Editing a nanobody against an ArsR family transcriptional regulator, round by round

The target is a bacterial ArsR family transcriptional regulator, possibly one domain of it: MSKEEKIMTLHPQGKAGVNILKRRYDFIKDFFLKIVQEHGTITFEKLGDMAVDQLTESFDGKVLWYIVTVKLDLEVRGIIERIPKTSPHQLRMKN
The starting binder, a nanobody, is: EVQLLESGGGLVQPGGSLRLSCAASGRTFGVKAYAWFRQAPGKERELVSEIFSRGKLDYADSVKGRFTISRDNSKNTLYLQMNSLKPEDTAVYYCNAFRIGDDGHTEYWGQGTLVTVSS

Computed backbone of the complex, before any changes:
Amino acid sequence: MSKEEKIMTLHPQGKAGVNILKRRYDFIKDFFLKIVQEHGTITFEKLGDMAVDQLTESFDGKVLWYIVTVKLDLEVRGIIERIPKTSPHQLRMKN
Amino acid sequence: EVQLLESGGGLVQPGGSLRLSCAASGRTFGVKAYAWFRQAPGKERELVSEIFSRGKLDYADSVKGRFTISRDNSKNTLYLQMNSLKPEDTAVYYCNAFRIGDDGHTEYWGQGTLVTVSS
């Protein structure tokens, strides 16, 4: 039975976030930000594909669920931003 | 929307085999992953196996080497081949589809199929 620290994620539009293990949040956040910083601009779809390819064997959770959950949290916290009117949906670090 | 219908559950002896099917219908284009989950009495629902649209597969440690996930794209059907079944595999098995959107994700669940492993 895990006694590990948890973090409550943020969700846009005032919706409730989710309470997840902090070690999983931090792992996904570190991956997410590394990729965004390395690319400057990247589509969310490509980032998700990279996460599946690179993290599925090592991550102890449903990779894409956490990628979406953490992406929303990072946007609300103002760490990353969605580039307006892009299709596919594109992301960058927020200055 | 995506509809999921599981079949193939039943009663089987330890060491036996079962093959679960999940027929997917509706707006299945764009689904990023299909998965099998299971829930034993009194326990949380847990991921058993996942197959991604890119082809990558994942298995829980407890089922590696015994279970095989596969998908027939022409029939929109997900399979779980379960071999060397143990009493610990007794659970309701659920089919899951996962779609990513710009503002979150959508999950679709079947109603479940009961697998009982008992002598």
């Amino acid at each position: 039975m895990s006694k590990e620290e948890k973090i409550m994620t943020l969700h846009p539009q005032g919706k409730a976030g989710v309470n997840i293990l902090k070690r999983r949040y931090d792992f996904i956040k570190d991956f997410f930000l590394k990729i965004v910083q390395e690319h400057g601009t990247i589509t969310f779809e490509k980032l998700g594909d990279m996460a599946v390819d690179q993290l599925t064997e090592s991550f102890d959770g449903k990779v894409l669920w956490y990628i979406v959950t953490v992406k929303l949290d990072l946007e609300v916290r103002g760490i990353i931003e969605r580039i307006p009117k892009t299709s596919p949906h594109q992301l960058r670090m927020k200055n | 929307e995506v509809q999921l219908l599981e079949s193939g559950g039943g009663l089987v002896q330890p060491g036996g085999s079962l093959r679960l099917s999940c027929a997917a219908s509706g707006r299945t284009f764009g689904v990023k992953a299909y998965a099998w989950f299971r829930q034993a009495p009194g326990k949380e629902r847990e991921l058993v196996s996942e197959i991604f649209s890119r082809g990558k597969l994942d298995y829980a440690d407890s089922v590696k080497g015994r279970f095989t996930i596969s998908r027939d794209n022409s029939k929109n059907t997900l399979y779980l081949q379960m071999n060397s079944l143990k009493p610990e595999d007794t659970a309701v098995y659920y089919c899951n589809a996962f779609r990513i959107g710009d503002d979150g994700h959508t999950e679709y669940w079947g109603q479940g199929t009961l697998v009982t492993v008992s002598s």

Every structure and every outcome below is computed, not measured. Numbering simply runs along each chain as shown, so it won't match standard antibody numbering.

The site on the target is mostly helical. One stretch is acidic (E45, D49, D53, E57), and beside it lies a greasy strip (F44, V52, L64, W65, V68). K62, K71 and R82 add positive charge, and a loop runs through D60 and G61. In the starting model, the binder's K32 and R54 pair with the acids, while its F52, F98 and I100 cover the greasy strip. The binder's E50 pairs with the target's K62, and its D103 with R82. Each round below is compared with the reference, meaning the best design so far.

Round 1 is F52→I, in CDR2. Summary line: F52→I and binding to the target. Predicted direction: steeply downward. The reference stays as it was. F52 lies against the target's V52 and L64; I52 keeps only V52. Nearby, the binder's I100 also lets go of F44. A likely reason is that isoleucine lacks the broad aromatic face that covers both residues.

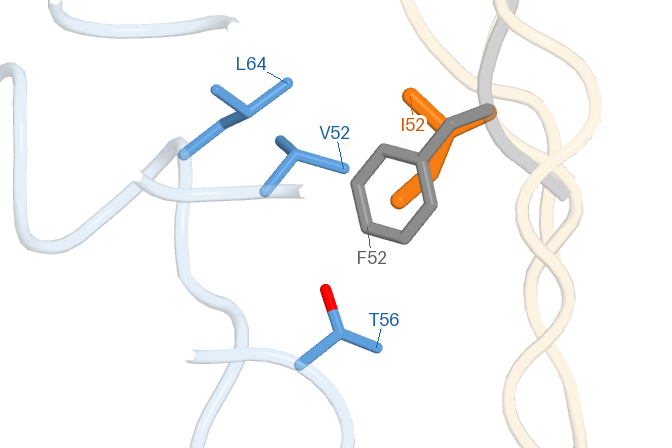
The binder's F52 in gray and I52 in orange, with the target's V52, T56 and L64 in blue. Here and below, any dashes link polar atoms that lie close in one sampled model; some don't hold up in repeat predictions, and the text doesn't count them.

Round 2 is F98→G, in CDR3. With F98→G, the binder may well bind the target far less avidly, by the model's estimate, so the reference is unchanged. F98 rests on the target's L64 and W65, and G98 does no more than graze K62. Glycine has no side chain to cover a greasy surface, which probably accounts for much of the loss.

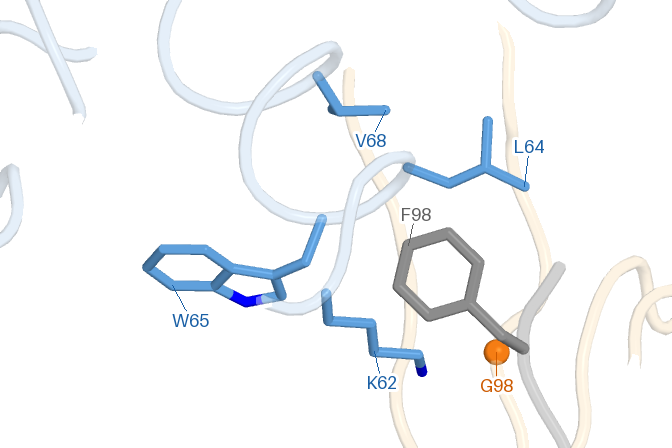
F98→G in the binder, with the target's K62, L64, W65 and V68.

Round 3 is N96→W, in CDR3. Per the model, N96→W probably lowers affinity for the target, and the edit is dropped. N96 has only a slight contact with the target's K62. W96 lies squarely against it, but the binder's F37 and E50 both lose their hold on that same lysine. The large ring may simply be crowding its neighbors.

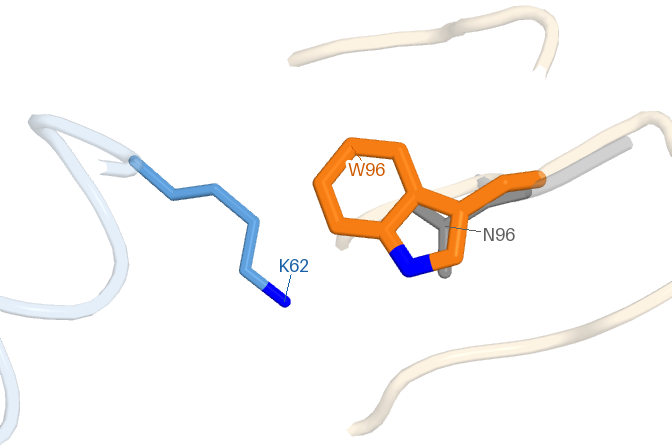
N96→W in the binder, with the target's K62.

Round 4 is R54→N, in CDR2. Summary line: R54→N and binding to the target. Predicted direction: roughly none, so the reference stands. R54 forms salt bridges with the target's D49 and D53; N54 has just a hydrogen bond to D53. Meanwhile the binder's K56 picks up a salt bridge with E57, which may offset part of what is lost.

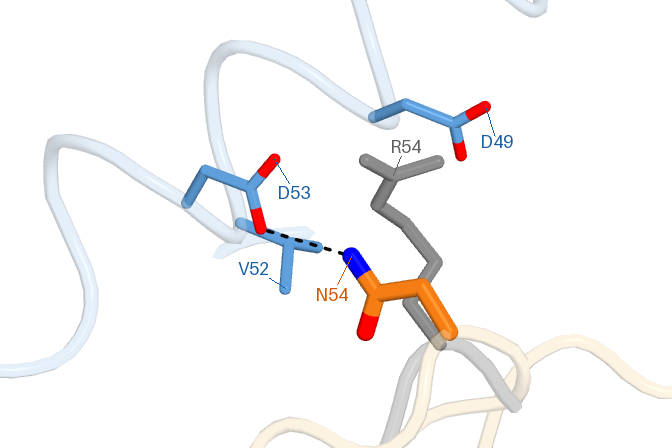
R54→N in the binder, with the target's D49, V52 and D53.

Round 5 is F52→M + G101→S. With F52→M + G101→S, the binder is expected to bind the target far less avidly, and the reference is kept. M52 touches the target's V52 but not L64, as I52 did. In CDR3, G101's faint contact with F44 disappears in S101. The pair can't be separated here, though losing the aromatic ring at 52 is a plausible contributor.

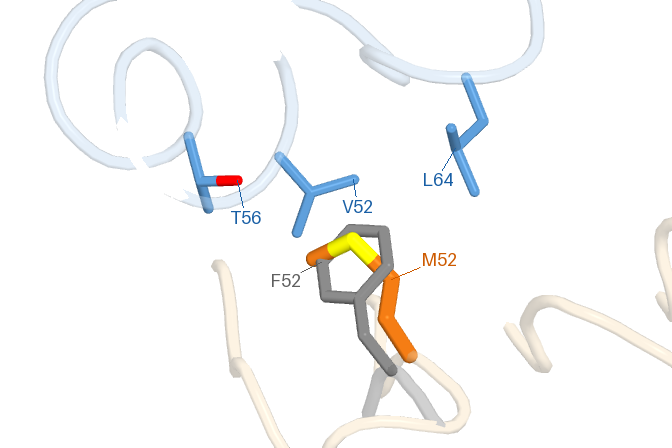
F52→M in the binder, with the target's V52, T56 and L64.

Round 6 is K32→R + D58→H, in CDR1 and CDR2. Per the model, K32→R + D58→H probably boosts affinity for the target, and both edits carry forward into a new reference. K32 pairs with the target's E45, whereas R32 pairs with D49. H58 stays against T56 as D58 did, and the binder's K56 gains a salt bridge with E57. Removing a negative charge near E57 may help, but the round doesn't show which edit matters more.

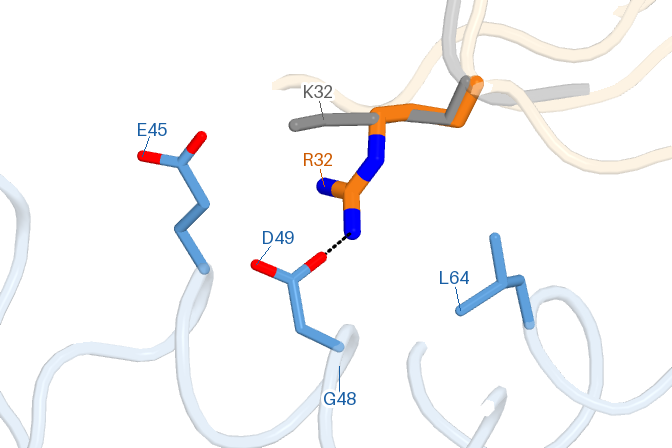
K32→R in the binder, with the target's E45, G48, D49 and L64.

Round 7 is N96→L, made on that new reference. Summary line: N96→L and binding to the target. Predicted direction: about level, so the edit isn't adopted. L96 grazes the target's K62 much as N96 does. The binder's E50 loses its packing on K62 and F52 its contact with T56, without a clear predicted cost. Leucine is smaller than the tryptophan of round 3, which may be why it is better tolerated.

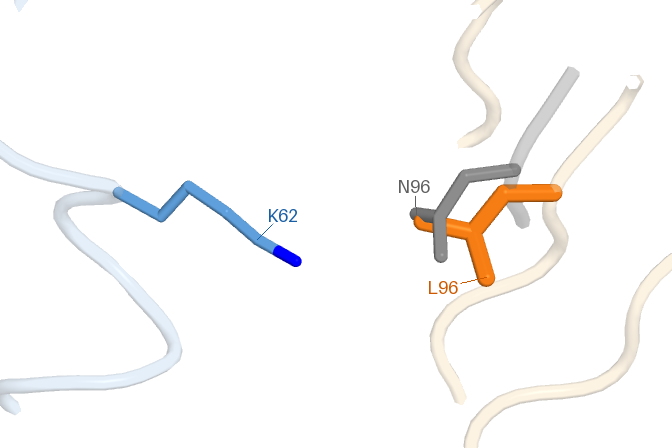
N96→L in the binder, with the target's K62.

Round 8 is F52→L. With F52→L, the binder may well bind the target less avidly, the model suggests, and the reference holds. Here the contacts don't explain the result well: L52 still reaches the target's V52, T56 and L64, just as F52 does, and neighboring residues even gain some packing. The binder's K56 does lose its salt bridge with E57. Leucine is greasy but not aromatic, and that may be the difference.

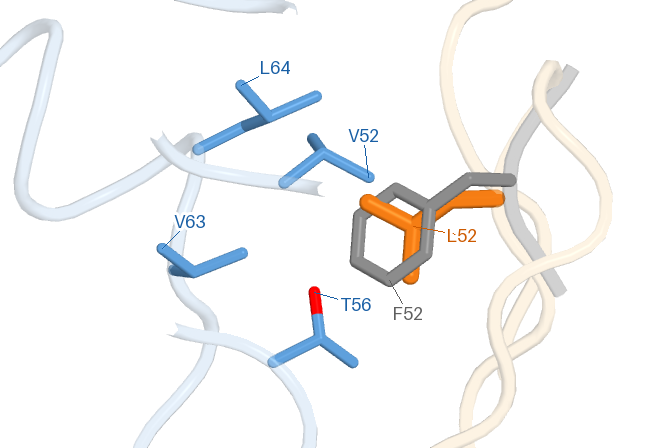
F52→L in the binder, with the target's V52, T56, V63 and L64.

Round 9 is K56→Y + D103→S, in CDR2 and CDR3. Per the model, K56→Y + D103→S probably lowers affinity for the target, so neither edit is kept. Y56 still packs against the target's V52 and T56, and adds D53, but K56's salt bridge with E57 is gone. S103 likewise gives up D103's salt bridge with R82. Losing two charge pairs is a reasonable explanation, though the edits weren't tested apart.

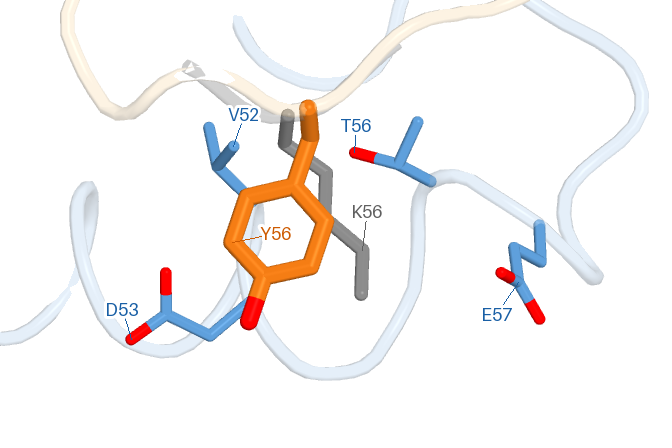
K56→Y in the binder, with the target's V52, D53, T56 and E57.

Round 10 is R54→N again, now alongside R32 and H58. Summary line: R54→N and binding to the target. Predicted direction: upward, and N54 joins the reference. R54's salt bridges with the target's D49 and D53 give way to packing on D49 and a hydrogen bond to D53. R32 now also packs on E45 and bonds to its backbone, and H58 bonds to E57. The shorter asparagine may leave these neighbors more room. The contacts that E50 made with K62 are lost, as is K56's salt bridge with E57.

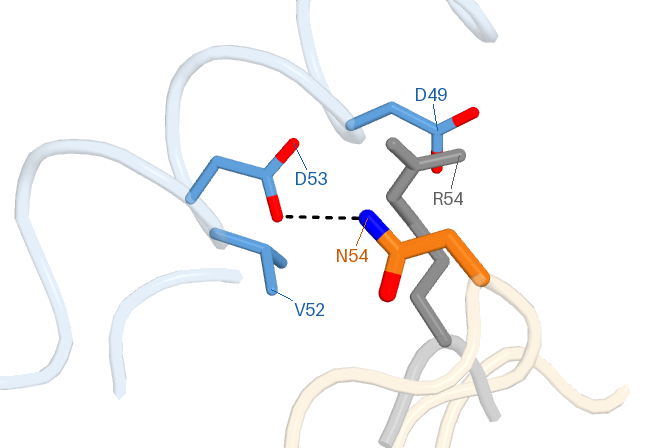
R54→N in the binder carrying R32 and H58, with the target's D49, V52 and D53.

Round 11 is F98→N. With F98→N, the binder is predicted to bind the target far less avidly, and the reference is unchanged. N98 leaves the target's L64 and W65 and only brushes K62. The binder's D102 gains contact with H89, evidently too little to compensate. A small polar side chain is probably a poor match for a greasy patch.

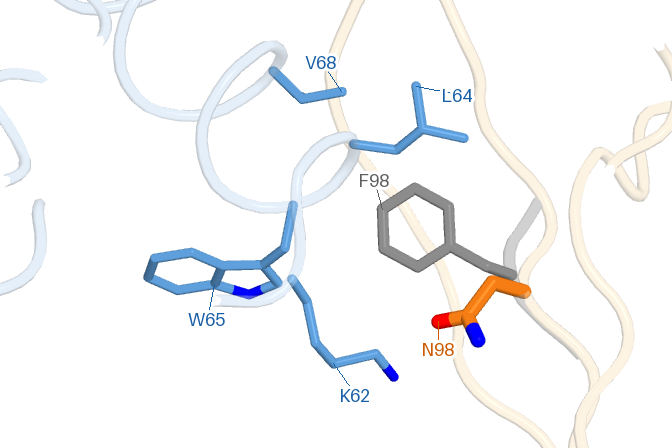
F98→N in the binder, with the target's K62, L64, W65 and V68.

Round 12 is F52→N. Per the model, F52→N probably lowers affinity for the target by a large margin, so F52 remains. N52 keeps the target's V52 but loses T56 and L64. R32 also drops its contacts with E45, and N54 its packing on D49. Asparagine is likely too small and too polar for this spot.

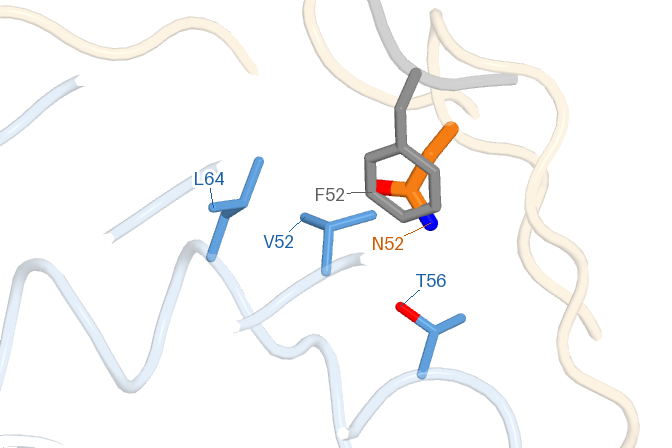
F52→N in the binder, with the target's V52, T56 and L64.

Round 13 is A33→V + F98→W, in CDR1 and CDR3. Summary line: A33→V + F98→W and binding to the target. Predicted direction: sharply downward, with the reference kept. V33 grazes the target's L64 just as A33 does. W98 stays on W65 but trades L64 for K62. Tryptophan's extra bulk may fit poorly here, although the valine can't be ruled out as a cause.

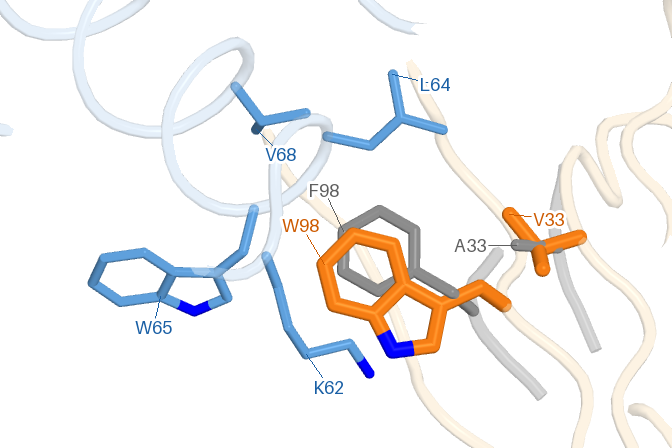
F98→W and A33→V in the binder, with the target's K62, L64, W65 and V68.

Round 14 is D102→E, in CDR3. With D102→E, the binder may well bind the target just about as before, in the model's view, and D102 stays. Both residues use their backbone to hydrogen-bond the target's R82, and E102 adds a salt bridge to it. The extra pairing may count for little because the binder's D103 already pairs with R82.

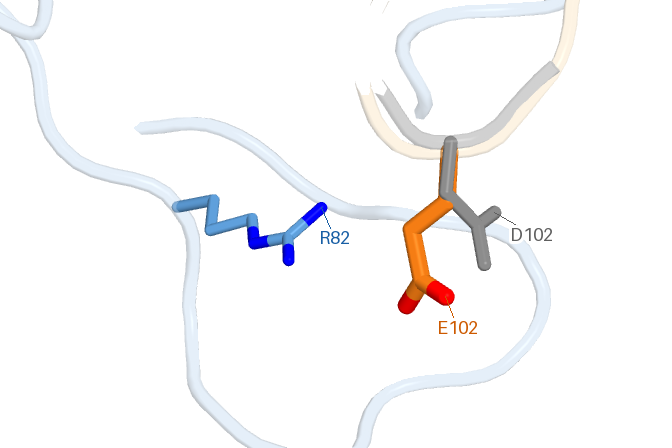
D102→E in the binder, with the target's R82.

Round 15 is E50→R, in CDR2. Per the model, E50→R probably boosts affinity for the target, and R50 enters the reference. E50 by now only grazes the target's K62. R50's side chain hydrogen-bonds to the backbone of G61 instead. Around it, the binder's L47 packs on G61, F52 on V63 and H58 on D60, while E107 loses its salt bridge with K62. Arginine's longer reach is a likely part of the gain.

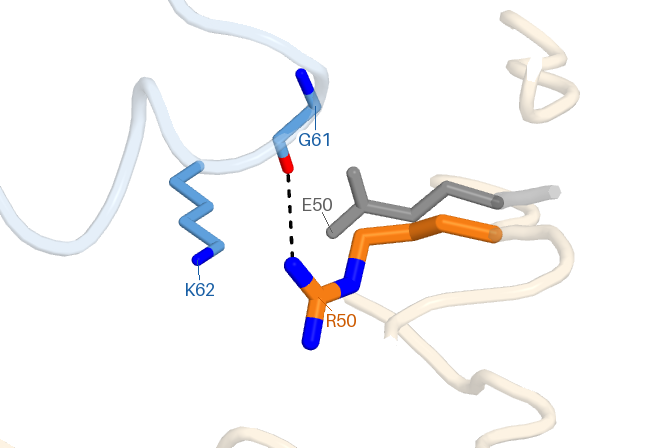
E50→R in the binder, with the target's G61 and K62.

Round 16 is R32→V + H58→R. Summary line: R32→V + H58→R and binding to the target. Predicted direction: far downward, so both edits are dropped. R32 holds the target's E45 and D49, and H58 holds T56, E57, D60 and G61. The model can't place the variant reliably, so its new contacts can't be read. Valine can't replace arginine's charge, which may contribute, but the edits aren't separated.

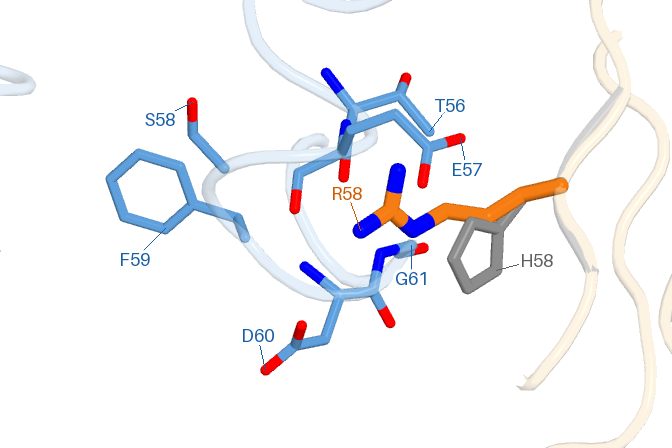
H58→R laid onto the earlier design's pose, with the target's T56, E57, S58, F59, D60 and G61.

Round 17 is N54→F. With N54→F, the binder is expected to bind the target less avidly, and N54 is retained. F54 still packs on the target's D49 but loses the hydrogen bond to D53. Farther off, the binder's D103 loses its salt bridge with R82. A greasy ring probably suits this acidic patch less well than a polar side chain.

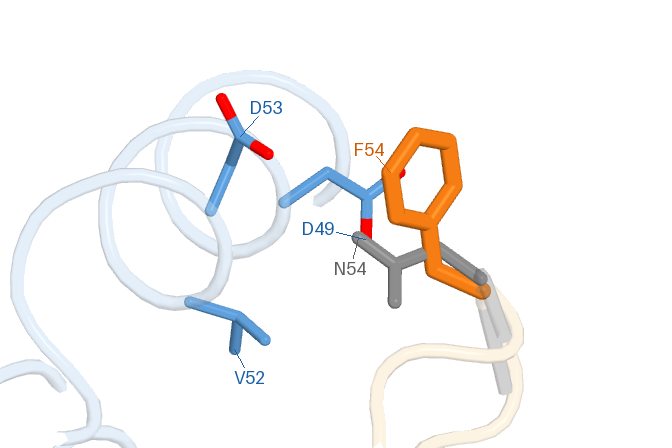
N54→F in the binder, with the target's D49, V52 and D53.

Round 18 is R32→L + F52→D. Per the model, R32→L + F52→D probably lowers affinity for the target, and by a lot, so the reference stands. Again no dependable placement emerges, and only the old contacts can be described: R32 on E45 and D49, F52 on V52, T56, V63 and L64. Putting a negative charge against a greasy patch near acids is likely unfavorable, though the leucine may share the blame.

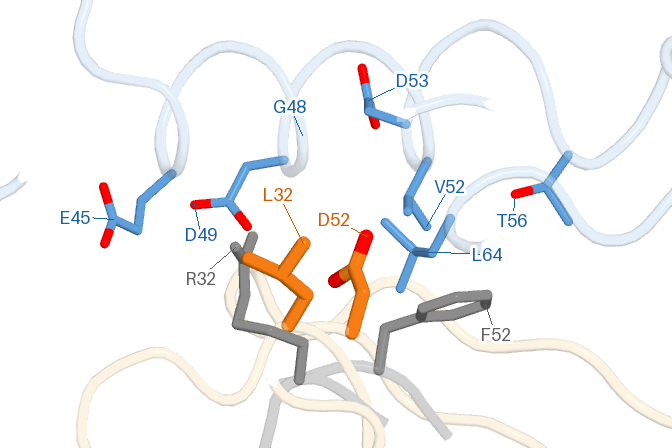
F52→D and R32→L in the binder, with the target's E45, G48, D49, V52, D53, T56 and L64.

The best design overall is the reference from round 15, carrying K32→R, D58→H, R54→N and E50→R, and it is predicted to bind far better than the start: EVQLLESGGGLVQPGGSLRLSCAASGRTFGVRAYAWFRQAPGKERELVSRIFSNGKLHYADSVKGRFTISRDNSKNTLYLQMNSLKPEDTAVYYCNAFRIGDDGHTEYWGQGTLVTVSS

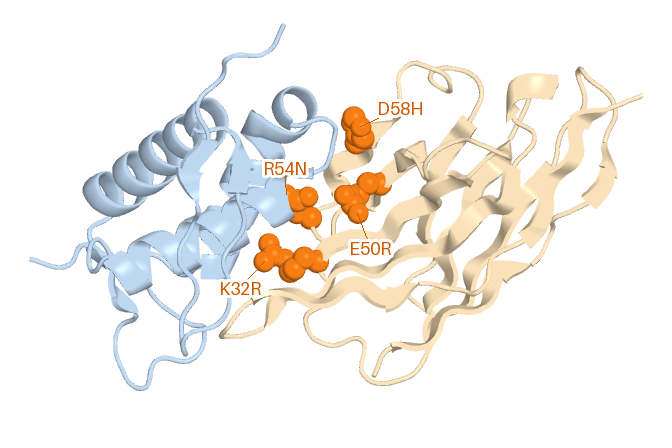
The whole complex, target in pale blue and binder in pale orange, with the side chains that differ from the start as orange spheres.

So what does this target want from a binder? The predictions favor two aromatic anchors. Position 52 wants phenylalanine against V52, T56, V63 and L64: isoleucine, leucine and asparagine each fare worse alone, and methionine and aspartate do so in company. Position 98 wants phenylalanine on L64 and W65; glycine and asparagine fail badly there, and tryptophan does too, though alongside another edit.

Around the anchors, the predictions favor polar side chains matched to the acidic stretch. Arginine at 32 serves E45 and D49, and both greasy replacements came in losing pairs. Asparagine at 54 suits D49 and D53, but its benefit appears only once R32 and H58 are present, and phenylalanine there is worse. Histidine at 58 reaches T56, E57, D60 and G61, though its own share of the gain is unproven. Arginine at 50 is favored for reaching G61's backbone.

Lysine at 56 and aspartate at 103 look worth keeping, but they were only changed together. Position 102 accepts aspartate or glutamate about equally. At 96, asparagine or leucine will do, while tryptophan is best avoided. Above all, the predictions advise against shrinking the two anchors or making them polar, and against putting greasy side chains beside the acids.